# Side-chain requirements for a minibinder against a Streptomyces fumarylacetoacetate hydrolase family protein

Much of this site consists of loops, where exposed backbone and small residues lie among aromatic rings and charged groups. A binder must cover the nonpolar patches without leaving nearby polar groups stranded from water. The target is a fumarylacetoacetate hydrolase family protein from Streptomyces, and the binder is a 71-residue miniprotein.

Target sequence: GPDTVIGPADDIAYDPGLSAKWDYEAEIALVIGRDARSIPEERALEHVFGYLVANDVSQRDLQRAHGGQWLKGKSIDATMPLGPWLTTADEINDPLGLRVQCEVNGVLLQNASSAQMAFSFAQIIAELSRGMTLRAGDVVLTGTPSGIGNAREPQIFLSDGDVVVTRVSGLGELRNKVASTRLT

Starting binder: GRIRLGLLDPDRVEEFIEIMEEAAEAFKERYGESLPITITPEAVEVDLPFERMGDFIKILIDVWNRHEAAQ

This is the structural model for those sequences.
């Protein structure tokens, strides 16, 4: 919901009593510029108004505790940095040439091209527009590249005081400190 | 938060500034808040409360689409 989103320098709320497994997910977010319903992949990018950098911070143990239902892990307040500004689509000549990075405490943990993602932006838009209307102003997250902490051996999770930098070439960066906050 | 239109194409600079000015005026009409515009060599920008970013983006898209339709 809207209470989940925070600004490009705001603290990421962290409550170790709520979850032990706080994970980073660097993503590109798309802003829809024209309503889209059942549109073909070839025309999908025409519906993108612009791009934002996002970090879809997730609580891996809450996701599993709800039996594969991801609702709880995605509803925690003040956990999703978004920004730093909206870059309009006409400023991005090659949406497949965007480098997506995440650093925690200066250690580069995600570093991939948007071309390496499992689904292209066009595929995501086309898929979501089947059976529903994407509305102008909607924000669509496009997925995170490899390197999330849950998938690492040993696993890496965010802790109080960590500094998370989320960067996308051409779109800017987010710099957020993980800060203990009572969420319950 | 901050909303920025990049000014990388010199042929579109005046258009992007006009679009942002119209969006800020429409925002002021609806929400009663003046959004001063900052122009740098790279961008035309507004700063606004983060909770209003979604509202402003919808206004900006509407203004943008009217300009594109007029071309």
């Amino acid at each position: 919901g809207p209470d989940t989103v925070i600004g490009p320098a705001d603290d990421i709320a962290y409550d170790p009593g709520l979850s032990a497994k706080w994970d980073y997910e660097a993503e590109i977010a798309l802003v829809i510029g024209r309503d889209a319903r059942s549109i073909p992949e070839e025309r999908a990018l025409e519906h993108v108004f612009g791009y934002l950098v996002a970090n879809d911070v997730s609580q891996r143990d809450l996701q599993r505790a709800h039996g594969g239902q991801w609702l709880k892990g995605k509803s925690i307040d003040a956990t999703m940095p978004l920004g730093p500004w909206l870059t309009t689509a006409d400023e991005i000549n090659d949406p497949l040439g965007l480098r997506v990075q995440c650093e925690v405490n200066g250690v580069l943990l995600q570093n991939a091209s948007s071309a390496q993602m499992a689904f292209s932006f066009a595929q995501i838009i086309a898929e979501l527009s089947r059976g529903m209307t994407l509305r102008a102003g909607d924000v669509v997250l496009t997925g995170t590249p490899s390197g999330i902490g849950n998938a690492r051996e040993p696993q890496i999770f965010l802790s109080d005081g960590d500094v998370v930098v989320t960067r996308v070439s051409g779109l800017g960066e987010l710099r957020n400190k993980v800060a203990s906050t009572r969420l319950t | 938060g901050r909303i920025r239109l990049g000014l990388l194409d010199p042929d579109r600079v005046e258009e992007f500034i006009e679009i942002m000015e119209e969006a800020a005026e429409a925002f002021k009409e609806r929400y009663g808040e003046s959004l001063p515009i900052t122009i740098t060599p790279e961008a035309v920008e507004v700063d606004l409360p983060f909770e209003r970013m979604g509202d402003f983006i919808k206004i900006l898209i509407d203004v943008w689409n009217r300009h594109e339709a007029a071309q």

All structures and binding effects described here are computed, and none is measured. Each variant is built on and compared with the incumbent, the best design so far. Residues belong to the binder unless labelled as the target's.

## Strand 1 and position 50

R2Y+R4Y replaces two arginines in strand 1: R2 has no stable contact, while R4 lies against target W85. The pair is predicted to reduce affinity. The variant has no reliable docked position, perhaps because rigid rings fit here less readily than flexible arginines.

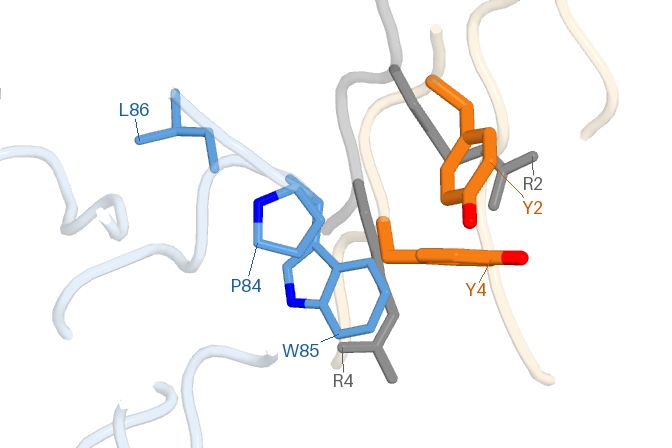
R2Y+R4Y near target P84, W85 and L86, with old side chains gray, new ones orange and target residues blue. Throughout, dashed lines are the polar contacts of just the one model drawn; the text counts only contacts that most of the models share.

I3V+F50M changes I3, which makes no lasting contact, and F50, which rests on target V5 from helix 2. The predicted interaction benefits, and this variant becomes the incumbent. V3 grazes target L86, and M50 lies on target I6 and G7. R2 now meets target W85 and the G6 backbone hydrogen-bonds to target E91, while R12 loses its salt bridge to target D90 and W64 leaves target T88. Flexible methionine may follow the loop better, although the two mutations are not separated here.

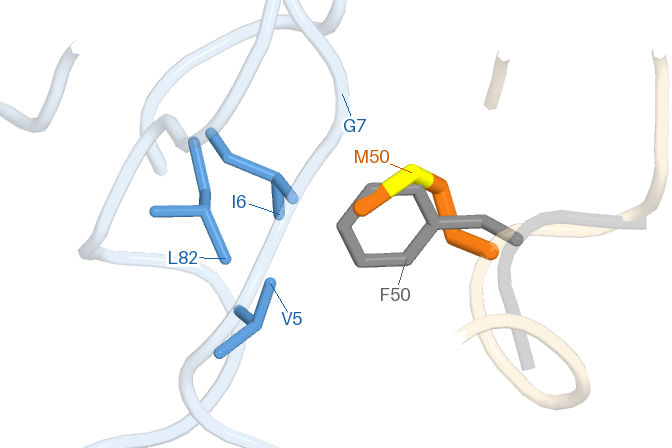
F50M with target V5, I6, G7 and L82.

R4Y+L5R alters the strand residues touching target W85 and T88, respectively. It appears detrimental to predicted binding. Y4 shifts to target L86, and R5 takes over target W85. The R12 and W64 contacts just lost return, but those gained by R2 and G6 disappear, suggesting a less favorable seating of the strand.

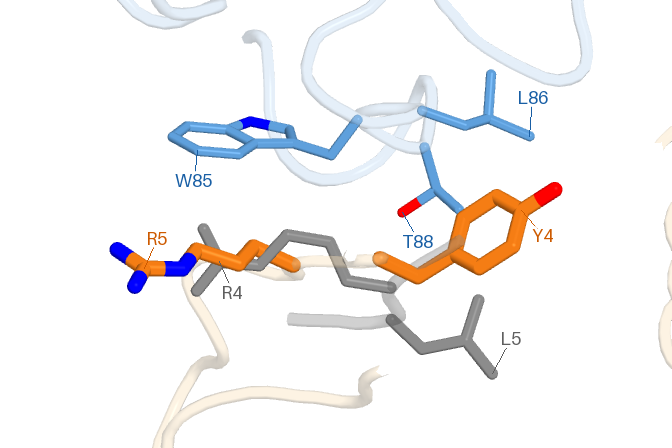
R4Y+L5R with target W85, L86 and T88.

R2K keeps the positive charge of a residue lying on target W85. Its computed affinity comes out behind the incumbent's. K2 only brushes target P84, so the flat guanidinium group of arginine probably suits the indole ring better than lysine's amine does.

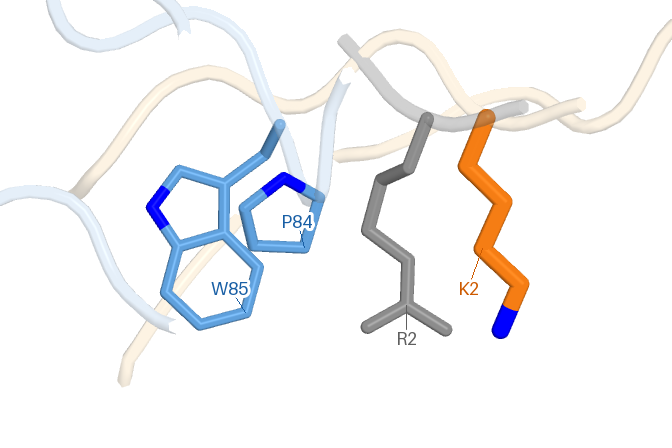
R2K with target P84 and W85.

## Helix 2 near target G33

N65T removes an amide that hydrogen-bonds to the backbone of target G33. The prediction marks it as affinity-reducing. T65 finds no steady partner, probably because its hydroxyl cannot reach as far.

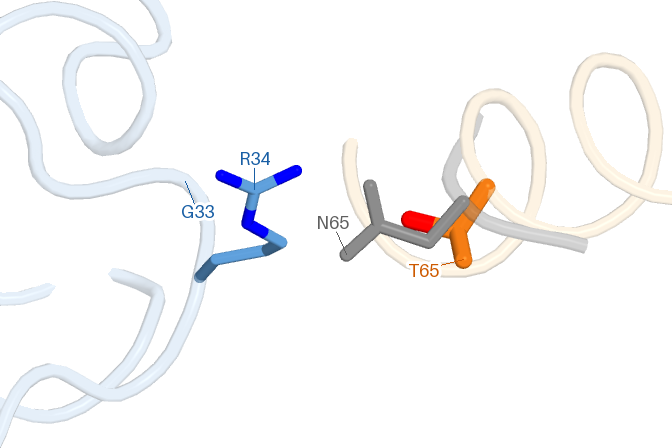
N65T with target G33 and R34.

I61R puts a charge where isoleucine sits against target G33, F49 and A136. The modelled interaction suffers severely. No dependable binding mode emerges, consistent with a long, charged side chain being forced into a tight nonpolar space.

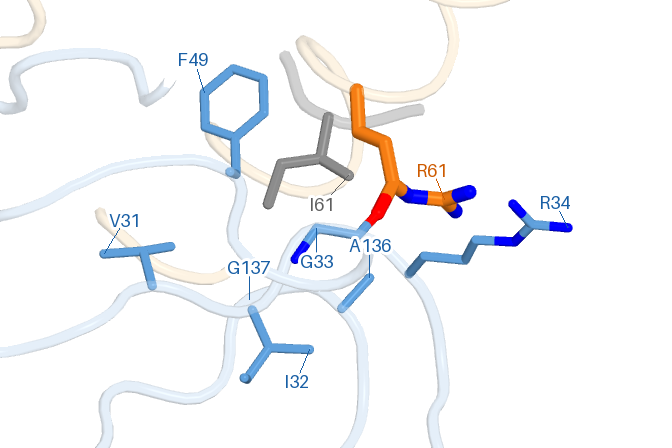
I61R with target G33, F49, A136 and their neighbors.

## Around target D90 and E91

G6S+F16Y+L60V changes G6, whose backbone bonds to target E91, F16, which skims target D90 from helix 1, and L60, which contacts target F49. The combination appears beneficial to predicted binding and becomes the incumbent. S6 rests against target E91, Y16 hydrogen-bonds to target D90, and V60 stays on target F49. K58 and W64 pick up target G137 and T88, respectively, while I61 leaves target A136. Hydroxyls are plausible partners for the carboxylates, but no single mutation can be credited.

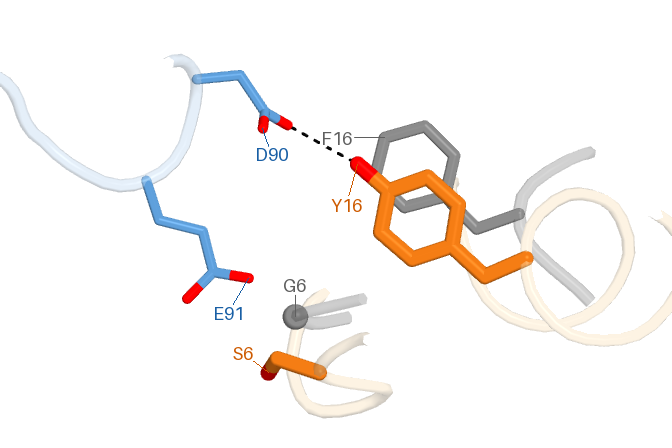
G6S and F16Y with target D90 and E91.

R4V+R12D+Y16F changes R4, on target W85, and two partners of target D90: R12, which again forms a salt bridge, and the hydrogen-bonding Y16. Predicted affinity falls far behind the incumbent's. The binder has no credible placement. Reduced cover of the tryptophan, charge repulsion and the missing hydroxyl could each contribute.

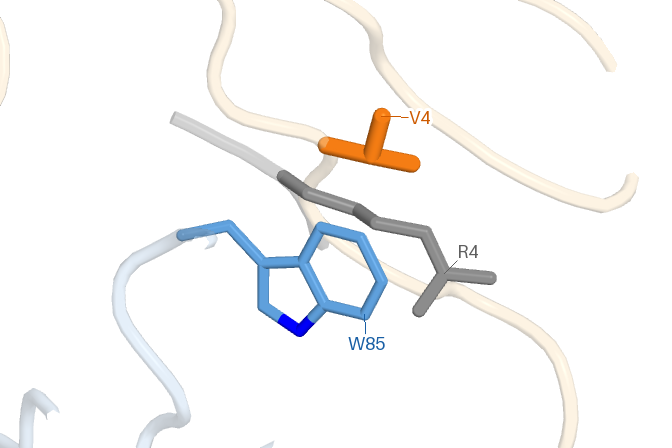
R4V near target W85, with the variant overlaid on the earlier design's pose.

## The contact face of helix 2

I61L+W64Q changes I61, on target G33 and F49, and W64, on target F49, T88 and D90. The pair is computed to be strongly affinity-reducing. Docking becomes uncertain, possibly because glutamine cannot replace the broad indole surface or because leucine branches at the wrong point.

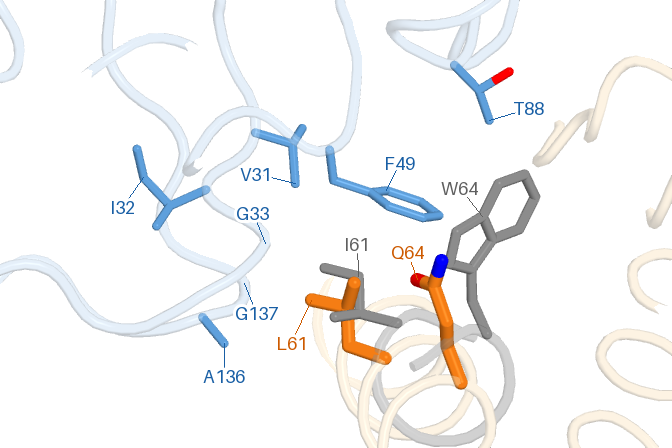
I61L+W64Q with target G33, F49, T88 and surrounding residues.

I61V+W64Y places smaller side chains at the same two contact positions. The predicted interaction suffers, though the binder stays docked. V61 touches target G33, F49 and A136, while Y64 keeps only target F49. I57 gains target V31, and V60 loses target F49. The narrower reach of tyrosine may account for part of the cost.

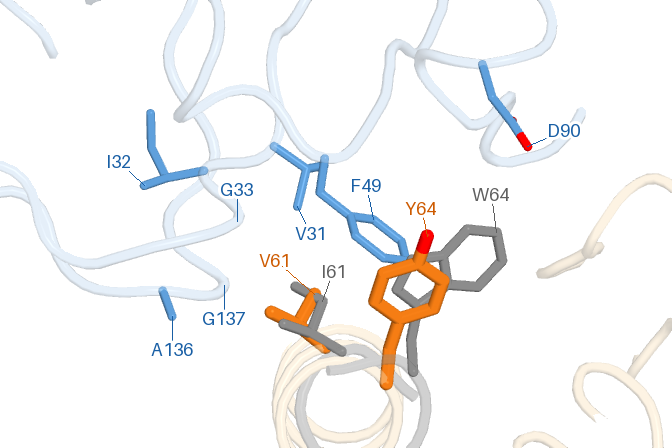
I61V+W64Y with target G33, F49, D90, A136 and nearby residues.

I61F alone sets an aromatic ring in place of the isoleucine on target G33 and F49. It appears highly detrimental to modelled binding. No trustworthy complex results, which suggests that nonpolar character is insufficient when the side chain is too bulky.

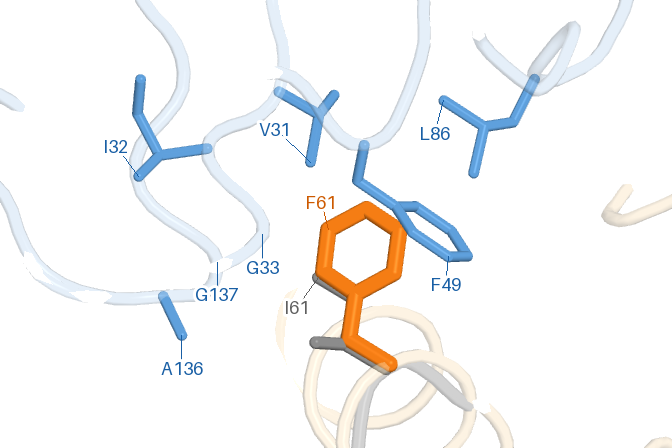
I61F near target G33 and F49, with the variant overlaid on the earlier design's pose.

M50F restores the starting phenylalanine where methionine lies on target I6 and G7. Computed affinity comes out far behind. F50 touches target V5, I6 and G7, yet V60 loses target F49, so the rigid ring may displace the helix. This isolated reversal supports a role for F50M in the earlier gain.

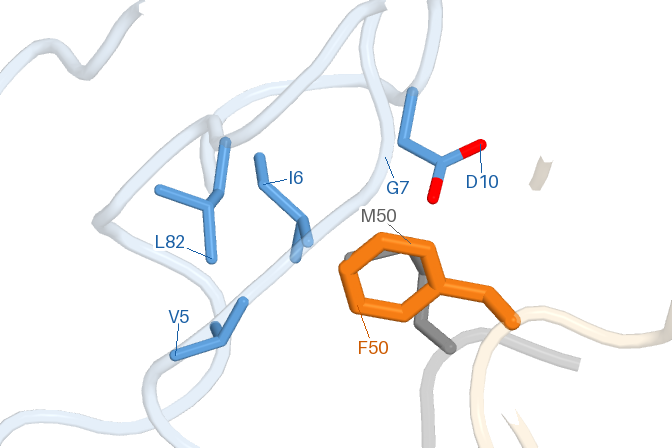
M50F with target V5, I6, G7, D10 and L82.

M50G removes the side chain covering target I6 and G7. It is predicted to be sharply affinity-reducing. The binder no longer settles into a reliable position, likely reflecting lost packing and perhaps glycine's tendency to destabilize helices.

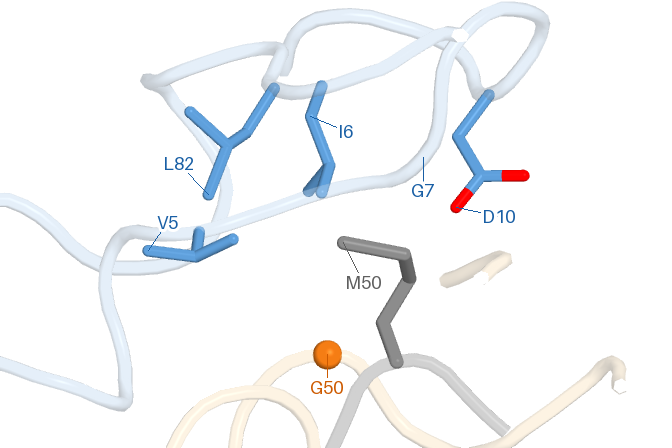
M50G with target V5, I6, G7, D10 and L82.

I61V+N65S shortens both I61, on target G33 and F49, and N65, which bonds to the target G33 backbone. The modelled interaction suffers greatly. V61 extends its contacts to target A136 and G137, V3 meets target L86, I57 meets target V31, and K58 forms a salt bridge with target D138. S65, however, has no stable contact. The missing hydrogen bond echoes N65T, but the contacts do not explain so large a drop.

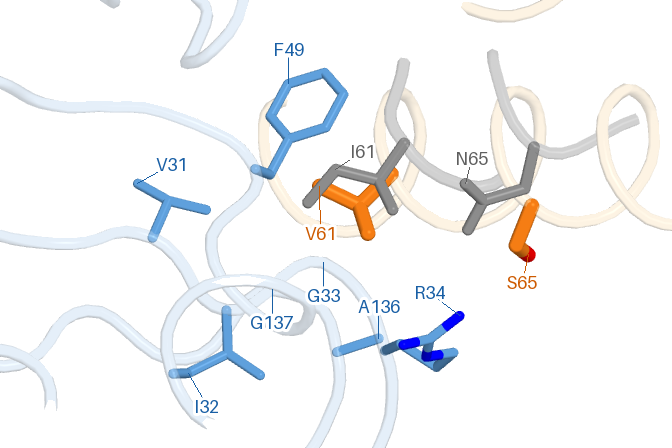
I61V+N65S with target G33, R34, F49 and adjacent residues.

R12E+Y16W+I61W replaces the salt bridge and hydrogen bond to target D90, along with the isoleucine on target G33 and F49. The set appears very detrimental to predicted binding. Its placement is unresolved. Crowding by W61 would agree with I61F, although the helix 1 mutations may also matter.

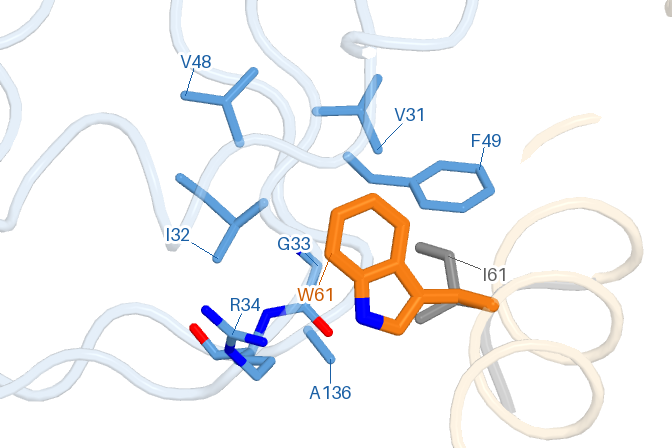
I61W near target G33, F49 and A136, with the variant overlaid on the earlier design's pose.

M50S substitutes a small polar residue for the methionine on target I6 and G7. Its expected affinity trails the incumbent's by a wide margin. S50 holds no steady contact, suggesting that this loop needs a longer, nonpolar partner.

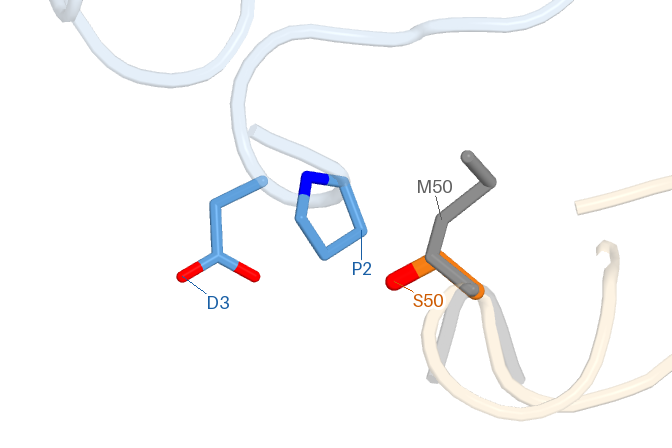
M50S with target P2 and D3, the old binder overlaid on the new pose.

## Helix 1 and strand 1

R12K keeps the charge of an arginine that lies against target D90 and forms a salt bridge with it. The prediction marks it as affinity-enhancing, and it becomes the incumbent. K12 has no persistent target contact, so the contacts do not explain the gain. The salt bridge seems dispensable.

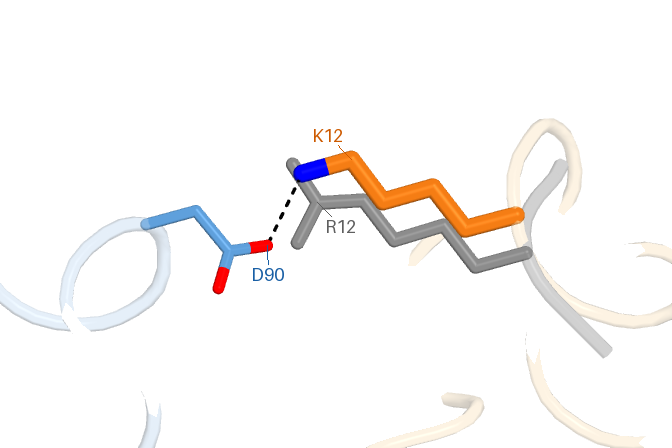
R12K with target D90.

R2S+L5M+V60E changes R2, which lies on target W85 and shares a backbone hydrogen bond with target L86, L5, which grazes target T88, and V60, on target F49. The predicted interaction suffers heavily. S2 only skims target P84, W85 and L86, M5 has no lasting contact, and E60 remains on target F49. A loosened strand and a carboxylate against a nonpolar ring are both plausible causes.

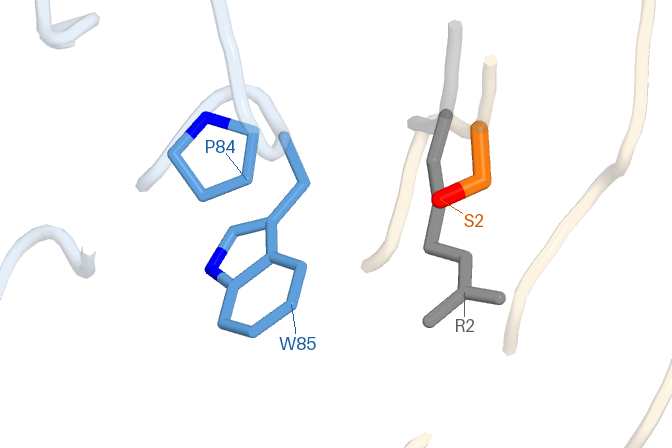
R2S with target P84 and W85.

## The resulting interface

The best design is the R12K variant, which carries I3V+G6S+R12K+F16Y+F50M+L60V. It is predicted to bind far better than the starting design, and its interface is modelled with confidence.

Final binder: GRVRLSLLDPDKVEEYIEIMEEAAEAFKERYGESLPITITPEAVEVDLPMERMGDFIKIVIDVWNRHEAAQ

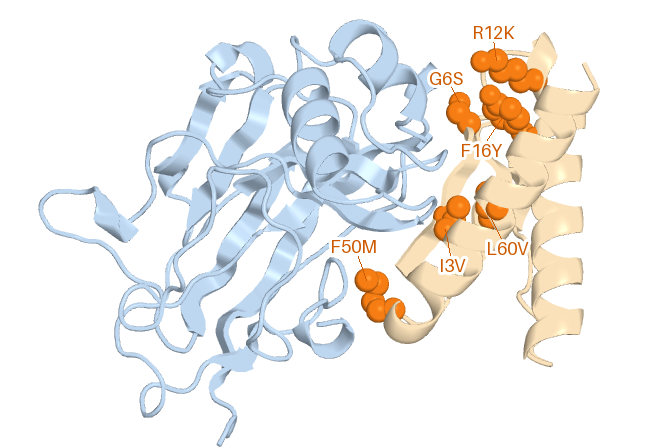
The final complex, with the target pale blue, the binder pale orange and side chains that differ from the start as orange spheres.

On helix 2, the predictions favor a flexible, nonpolar methionine at position 50 over target I6 and G7, and a compact, branched isoleucine at 61 against target G33 and F49. N65 supplies an amide long enough to reach the target G33 backbone. V60 and W64 add nonpolar cover on target F49, with W64 also reaching target T88, although neither position is varied alone. Supporting contacts join I57 to target L86, K58 to target G137, and E68 to target R34 through a salt bridge.

On strand 1, the predictions favor arginines at 2 and 4 against target W85, with the R2 backbone bonded to target L86. The evidence is more direct for position 2. The hydroxyls of S6 and Y16 bond to target E91 and D90, respectively, while position 12 does better with lysine than with a salt-bridging arginine.

The predictions argue against bulk or positive charge at 61, phenylalanine or very small residues at 50, shorter side chains at 65, and lysine at 2. Acids at 12 or 60, tyrosine at 4 and replacements for W64 also warrant caution, though they occur only alongside other mutations.